Designing an antibody Fv against a VOC family protein

The target is a VOC family protein from the Terrabacteria group: MQVMAMLPAADVGRAKDWYHRMLDLTPVEETENGDAWFETGGTKFLVYGSAFAGANQATAASVAVDDFEATISVLKSRGATFEDYDFGDELRTVDGVFTTPEGDMVAWLKDSEGNILAIMKPA

The starting Fv, numbered sequentially along each chain, is: VH: QVQLVQSGAEVKKPGASVKVSCKAFGYTFNIFFMHWVRQAPGQGLEWVGWIILELRLKRYAQKFQGRVTMTRDTSISTAYMELSRLRSDDTAVYYCARSDILLRFYMDSWGQGTMVTVSS VL: DIQMTQSPSSVSASVGDRVTIACQASQYIKNYLNWYQQRPGKAPQLLIYAASNLQSGVPSRFSGSGSGTDFTLTINSLQPEDFATYYCQQGYSSSVTFGGGTKLEIK

Predicted starting complex, target first:
Amino acid sequence: MQVMAMLPAADVGRAKDWYHRMLDLTPVEETENGDAWFETGGTKFLVYGSAFAGANQATAASVAVDDFEATISVLKSRGATFEDYDFGDELRTVDGVFTTPEGDMVAWLKDSEGNILAIMKPA
Amino acid sequence: QVQLVQSGAEVKKPGASVKVSCKAFGYTFNIFFMHWVRQAPGQGLEWVGWIILELRLKRYAQKFQGRVTMTRDTSISTAYMELSRLRSDDTAVYYCARSDILLRFYMDSWGQGTMVTVSS
Amino acid sequence: DIQMTQSPSSVSASVGDRVTIACQASQYIKNYLNWYQQRPGKAPQLLIYAASNLQSGVPSRFSGSGSGTDFTLTINSLQPEDFATYYCQQGYSSSVTFGGGTKLEIK
Repeated sequence: MQVMAMLPAADVGRAKDWYHRMLDLTPVEETENGDAWFETGGTKFLVYGSAFAGANQATAASVAVDDFEATISVLKSRGATFEDYDFGDELRTVDGVFTTPEGDMVAWLKDSEGNILAIMKPA
Repeated sequence: QVQLVQSGAEVKKPGASVKVSCKAFGYTFNIFFMHWVRQAPGQGLEWVGWIILELRLKRYAQKFQGRVTMTRDTSISTAYMELSRLRSDDTAVYYCARSDILLRFYMDSWGQGTMVTVSS
Repeated sequence: DIQMTQSPSSVSASVGDRVTIACQASQYIKNYLNWYQQRPGKAPQLLIYAASNLQSGVPSRFSGSGSGTDFTLTINSLQPEDFATYYCQQGYSSSVTFGGGTKLEIK
């Protein structure tokens, strides 16, 4: 069974531009309503028009990458601002990156529509 | 919406170990803490620890250090809690509960609980 | 660890009453204080998070207030389904702790 992310957008056109500029993604399919299907790494996700865009304060999707540091560097060069979080007891991001003692790394950014994306290297 | 389903009740003798499972249904793409919380009969809630399914990070309550091991199998969205050297005062319902990593430690989903009885 | 002290440990009340439950932290926890309702034989359910925010689906007769070390849960106009045990829990530390609970019983 395959589950796919559904990402709300106040402006689907703006979101398509963001995913193209930031992640080098172009829709694989567009619906009659102008919603956009994307595919990367064998996984599809939908960006769709909704009045509720930007309301979710949790992670909307995770993006697994092969080279975490290179990906973060590229995204910063494209204008991304990574979110800082504090999870208590010295568990926090440093310059937008959360690192575990085992060396796992995660960073969070918002797309143009306020969806929170986690960037992480697969274990 | 996420549903947490736990393994069935266990009866154990003092000195044994027990391993309780908690499977998350309603798959999401977020990172969360999976907490374990126990409740002895007629008593309050006691936090045992948490593990993150997607990251190599966990914390145990000091009381359980050295007796508890939390593990996970991300391929089946399942967390495990193993408690060793059981005593009669470990008799309790053991709950799993989750909280989103970005939203601190408020536990918005709970498993149904697993009764663990330790008796001679 | 951060000690959480709830008071009272039990309270008897009638349907329609207003009830206030207190929770005190042993140190500053900002607003990272959550409230749970537990009905007999059931798992706890999140009621209020971050001191004052109602979880989705929670009736407006429930409210929370406080910050720092002193917090309250207020139930206005008690309903029969509100007779349960209530727990506070701090989420300021990654080493989570609960209050001792307050059992709300029908008078």

Every structure and binding outcome here is a computer prediction rather than a measurement.

1. We begin with heavy F105Y, in CDR-H3, where the phenylalanine only grazes target F87. Predicted affinity is higher, and this mutant becomes the parent, the design on which further replacements are made. The tyrosine rests against target F87 and hydrogen-bonds to its backbone. The added hydroxyl probably anchors a loosely placed ring to this target loop.

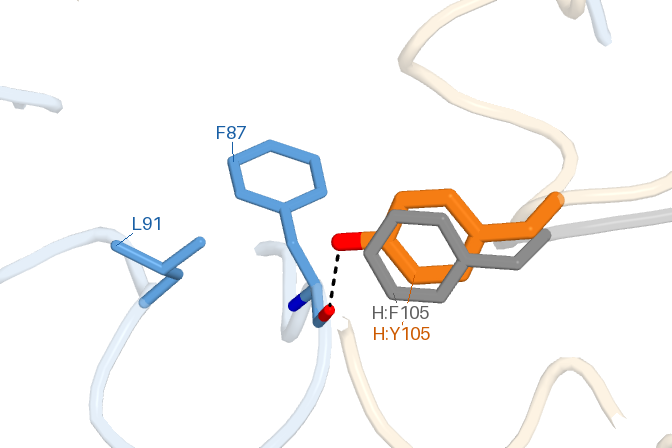
Heavy F105Y, with the old side chain in gray, the new one in orange, and target F87 and L91 in blue. Each close-up shows one of several predicted models, with close polar atoms joined by dashes; the text goes by what most predictions agree on, which may be fewer bonds.

2. Next, heavy D100E lengthens an acidic CDR-H3 side chain that lies against target A58. Computed binding is essentially unchanged, so we keep the parent. The glutamate holds that contact and adds a hydrogen bond to target T59. The cost of ordering a longer side chain and stripping away its water may cancel the gain.

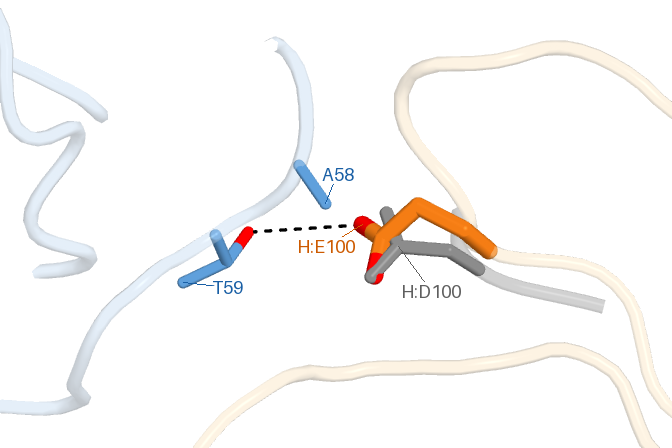
Heavy D100E beside target A58 and T59.

3. This mutant combines heavy N30G and M34I in CDR-H1 with heavy E54Q in CDR-H2. The asparagine sits against target T59, the methionine has no lasting target contact, and the glutamate brushes target M120. Computed binding goes up, and all three replacements pass into the new parent. None of the new residues makes more than a light contact, but heavy Y27 gains a hydrogen bond to the backbone of target A60, and heavy L55 now meets target D104. Glycine may let the loop settle differently, or losing a negative charge may suit this acidic region; we cannot separate the contributions.

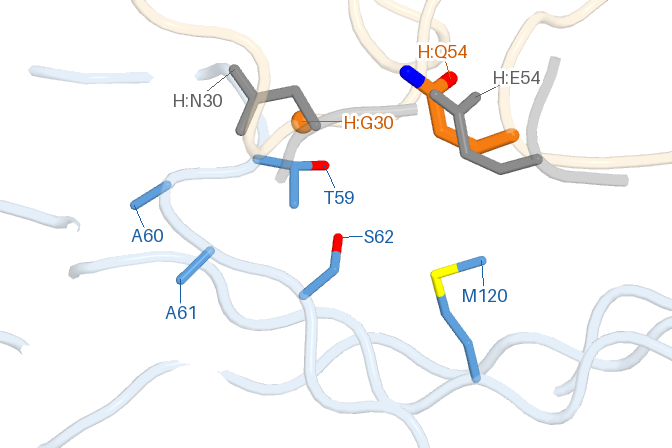
Heavy N30G and E54Q, with target T59, A60, S62 and M120.

4. Now consider heavy F29N in CDR-H1. The phenylalanine covers target V3, M4 and A5, while its backbone hydrogen-bonds to target S62. The replacement is predicted to be tolerated, with no clear gain, and the parent stays. Asparagine gives up the hydrophobic packing but pairs backbone to backbone with target S62. That pairing with a target strand plausibly makes up for the missing ring.

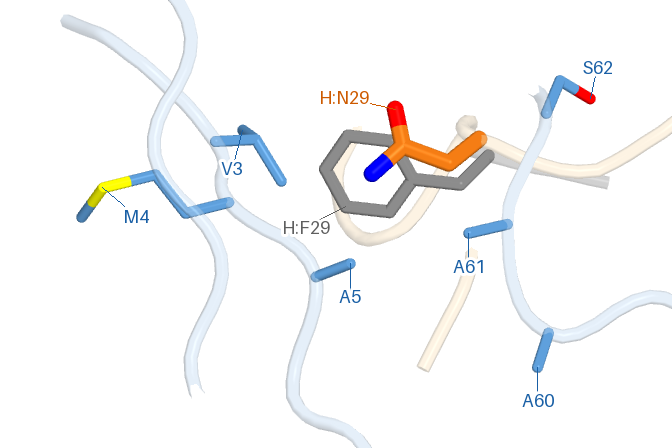
Heavy F29N among target V3, M4, A5 and S62.

5. Here we make heavy I31H, heavy D100S and light S95E. The CDR-H1 isoleucine contacts target V106 and W108, the aspartate meets target A58, and the CDR-L3 serine skims target D89. Predicted affinity is far lower, and we set the mutant aside. No reliable bound arrangement emerges, so contacts cannot explain the result. Chemistry suggests possible causes, including a polar histidine on a hydrophobic patch and a new negative charge near target D89.

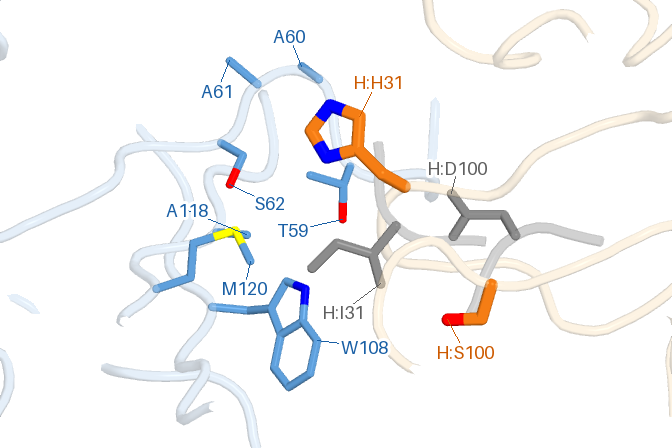
Heavy I31H and D100S, with target T59, W108, A118 and M120.

6. We turn to heavy G30N, together with heavy L55I and L57G in CDR-H2. Heavy G30 lightly touches target T59 and S62; heavy L55 lies on target F98, T100, D104 and V106; and heavy L57 covers target L91, F98 and P101. The combination is predicted to diminish binding sharply, so the parent stands. The restored asparagine hydrogen-bonds to the backbone of target T59, but the isoleucine trades target F98 for M120, and the new glycine scarcely reaches the target. Heavy R56 also loses its salt bridge to target E102. Uncovering the hydrophobic surface around target F98 is a likely cost.

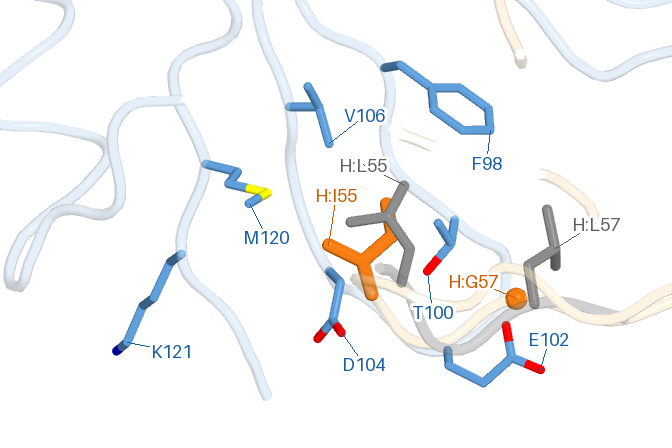
Heavy L55I and L57G near target F98, T100, V106 and M120.

7. The next mutant carries heavy F29W, L55V and R56G. In the parent, the phenylalanine lies over target V3 to A5, the leucine sits on the patch around target F98 and V106, and the CDR-H2 arginine forms salt bridges with target E102 and D104. Computed binding goes down steeply, and nothing is kept. Tryptophan still reaches target V3 and M4, but valine misses target F98 and V106, and glycine retains only a backbone hydrogen bond to target D104. Shortening these CDR-H2 side chains probably sacrifices both packing and charge pairing.

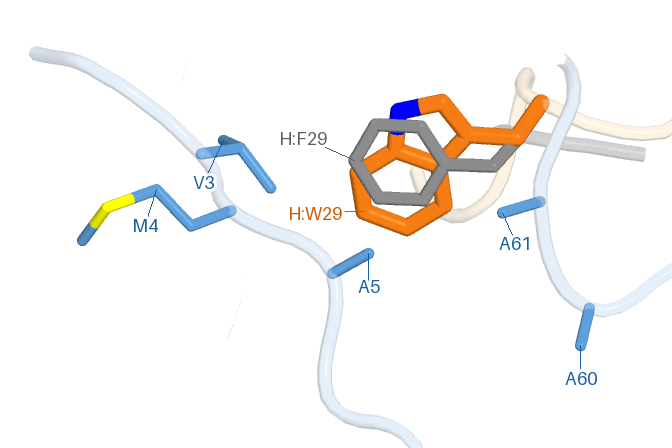
Heavy F29W alongside target V3, M4 and A5.

8. Heavy L57K puts a lysine in place of the leucine that contacts target L91, F98 and P101. This is predicted to be severely damaging, and the leucine stays. Lysine makes only glancing contact with target L91 and T100. Salt bridges also disappear, from heavy R56 to target E102 and from heavy R104 to target D86. Because this replacement stands alone, it shows that the position matters in the predictions. Although the target has acidic residues nearby, this spot seems to need a hydrophobic side chain.

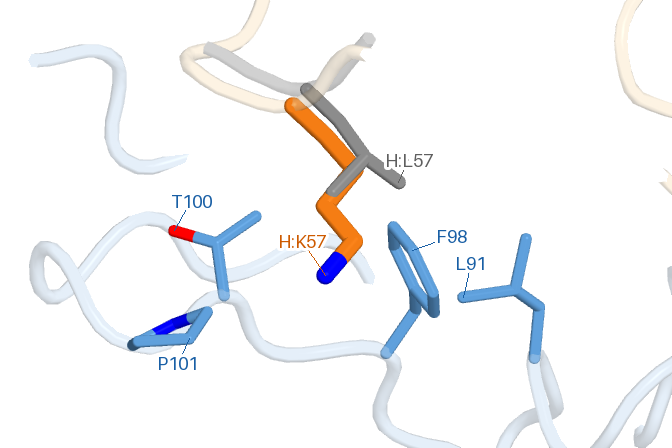
Heavy L57K with target L91, F98, T100 and P101.

9. Now we combine heavy R59S in CDR-H2 with heavy L102Y and R104G in CDR-H3. Heavy R59 brushes target D89 and L91, while heavy L102 nestles among target A58, Y85, W108 and I116. Heavy R104 leans on target F87 and engages target D86 through a salt bridge and a hydrogen bond to its backbone. Predicted affinity is much lower than the parent's, and the mutant is dropped. Its placement is too uncertain for us to read contacts. Tyrosine may crowd the leucine's pocket, and glycine cannot supply the arginine's charge, but neither effect is isolated.

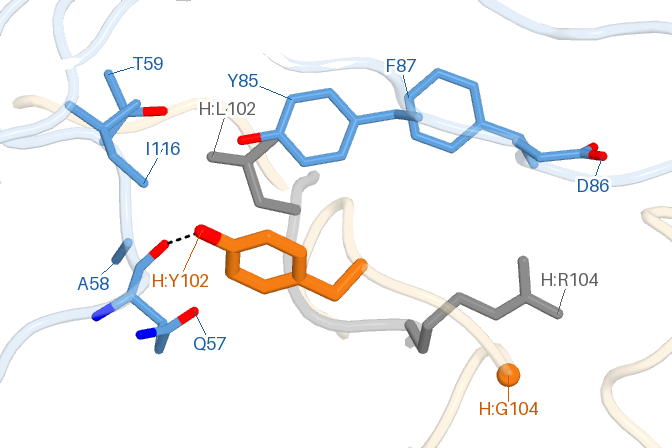
Heavy L102Y and R104G, with target A58, Y85, D86, F87 and I116.

10. Take heavy F29N, L55I and Y105F together. The phenylalanine contacts target V3 to A5, the leucine contacts target F98, T100, D104 and V106, and the tyrosine holds target F87. Computed binding goes down, leaving the parent in place. Asparagine now rests on target A61 and isoleucine keeps the leucine's partners, but heavy F105 lacks the hydrogen bond to target F87 and hardly touches it. The missing hydroxyl is the likeliest cause, given mutants 1 and 4, though the isoleucine may contribute.

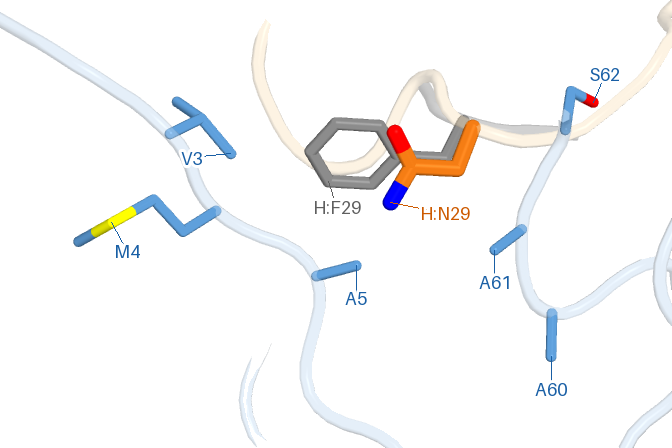
Heavy F29N near target V3, M4, A5, A61 and S62.

11. Heavy D100M, L102Y and L103F all fall in CDR-H3. Each original residue touches target A58; heavy L102 also reaches target Y85, W108 and I116, and heavy L103 reaches target Q57. The set is predicted to diminish binding greatly and is not carried forward. Methionine finds no stable partner, tyrosine loses target A58 and W108 while picking up A60, and phenylalanine just grazes target A58. Contacts from CDR-H1 and CDR-H2 are lost too, suggesting that the bulkier loop disturbs how the whole heavy chain sits.

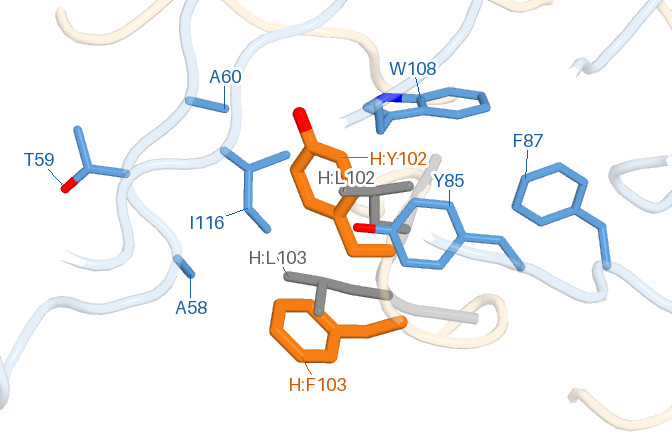
Heavy L102Y and L103F among target A58, A60, Y85, W108 and I116.

12. This mutant has heavy Y27R in CDR-H1, plus heavy I101L and L103Y in CDR-H3. Heavy Y27 touches target A5 and hydrogen-bonds to the backbone of target A60; heavy I101 contacts target F87 and W108; heavy L103 contacts target Q57 and A58. Predicted affinity is lower, so we stay with the parent. Both new CDR-H3 residues keep those partners, and heavy Y103 adds a hydrogen bond to the backbone of target Q57. The arginine, however, makes no lasting contact. Losing heavy Y27 may explain the decline, although subtler changes in fit remain possible.

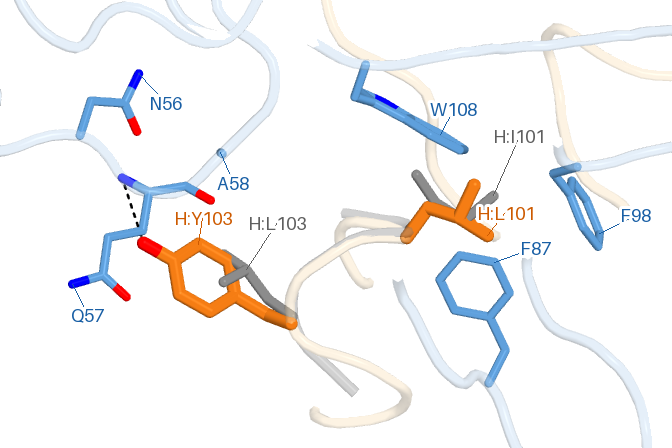
Heavy L103Y and I101L, with target Q57, A58, F87 and W108.

13. Now heavy F29N and D100E join heavy Y106I. The phenylalanine covers target V3 to A5, the aspartate meets target A58, and the CDR-H3 tyrosine has no persistent target contact. Together they are predicted to boost binding, and this mutant becomes the parent. Asparagine pairs with the backbone of target S62, and glutamate hydrogen-bonds to both the side chain and backbone of target T59, while heavy Y27 loses its bond to target A60. Heavy F29N and D100E each changed little alone, the latter in an earlier parent. They may cooperate here, or the isoleucine may reshape CDR-H3 indirectly.

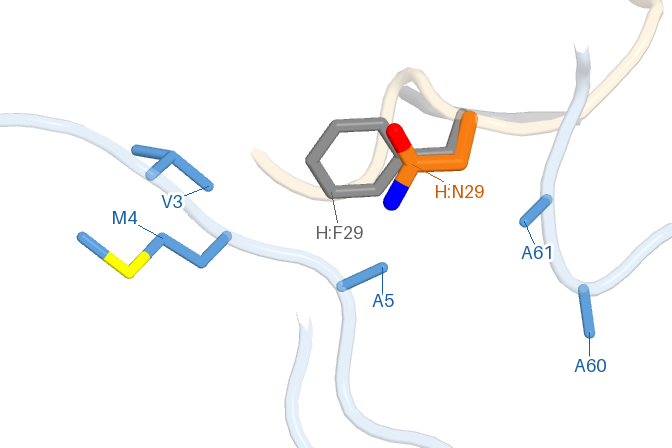
Heavy F29N beside target V3, M4, A5, A60 and A61.

14. We next make heavy I31L, L55F and I101F. Heavy I31 contacts target V106, W108 and M120; heavy L55 contacts target F98, T100, D104, V106 and M120; heavy I101 contacts target F87 and W108. Computed binding goes down by a wide margin, and the parent is retained. Heavy L31 keeps the same partners and heavy F101 adds target F98, but heavy F55 leaves target F98, T100 and M120 and reaches P122. Its neighbor, heavy R56, loses hydrogen bonds to target E102 and D104. The ring at heavy position 55 may be too large to fit without displacing CDR-H2, though the other replacements could share the blame.

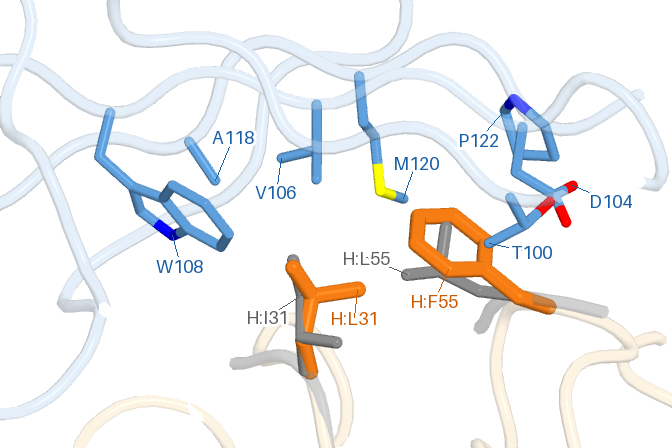
Heavy L55F and I31L, with target T100, D104, V106, W108, M120 and P122.

The best design overall is mutant 13: VH: QVQLVQSGAEVKKPGASVKVSCKAFGYTNGIFFIHWVRQAPGQGLEWVGWIILQLRLKRYAQKFQGRVTMTRDTSISTAYMELSRLRSDDTAVYYCARSEILLRYIMDSWGQGTMVTVSS VL: DIQMTQSPSSVSASVGDRVTIACQASQYIKNYLNWYQQRPGKAPQLLIYAASNLQSGVPSRFSGSGSGTDFTLTINSLQPEDFATYYCQQGYSSSVTFGGGTKLEIK

It carries heavy F29N, N30G, M34I, E54Q, D100E, F105Y and Y106I, with the light chain unchanged. Its predicted affinity is far higher than that of the starting Fv, and its interface is modelled with confidence.

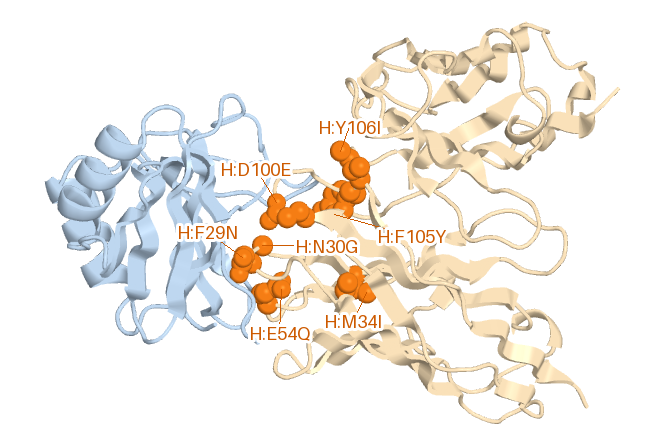
The whole final complex, with the target in pale blue, the binder in pale orange, and side chains that differ from the start as orange spheres.

So what does this target want? The predictions favor medium-sized aliphatic side chains across its hydrophobic face. Heavy I31, I101 and L102 gather around target W108, and heavy L55 and L57 cover target F98. The evidence is most direct for heavy L57, since the others change only in combinations.

Around that core, the predictions favor matched polar groups. Heavy R56 pairs with target E102 and D104, heavy R104 with target D86, and heavy R59 with target D89, which also hydrogen-bonds to light S93 and S94. Tyrosine at heavy position 105 is predicted to be advantageous, apparently because it reaches the backbone of target F87. Heavy N29 and E100, bonding to target S62 and T59, are favored in combination with heavy I106.

The predictions argue against lysine at heavy position 57. They also disfavor combinations that put aromatic rings at heavy positions 55 or 102, or cut heavy R56, L57 or R104 back to glycine. They lean toward keeping the aliphatic core at its present size and adding hydrogen bonds to the target backbone around it.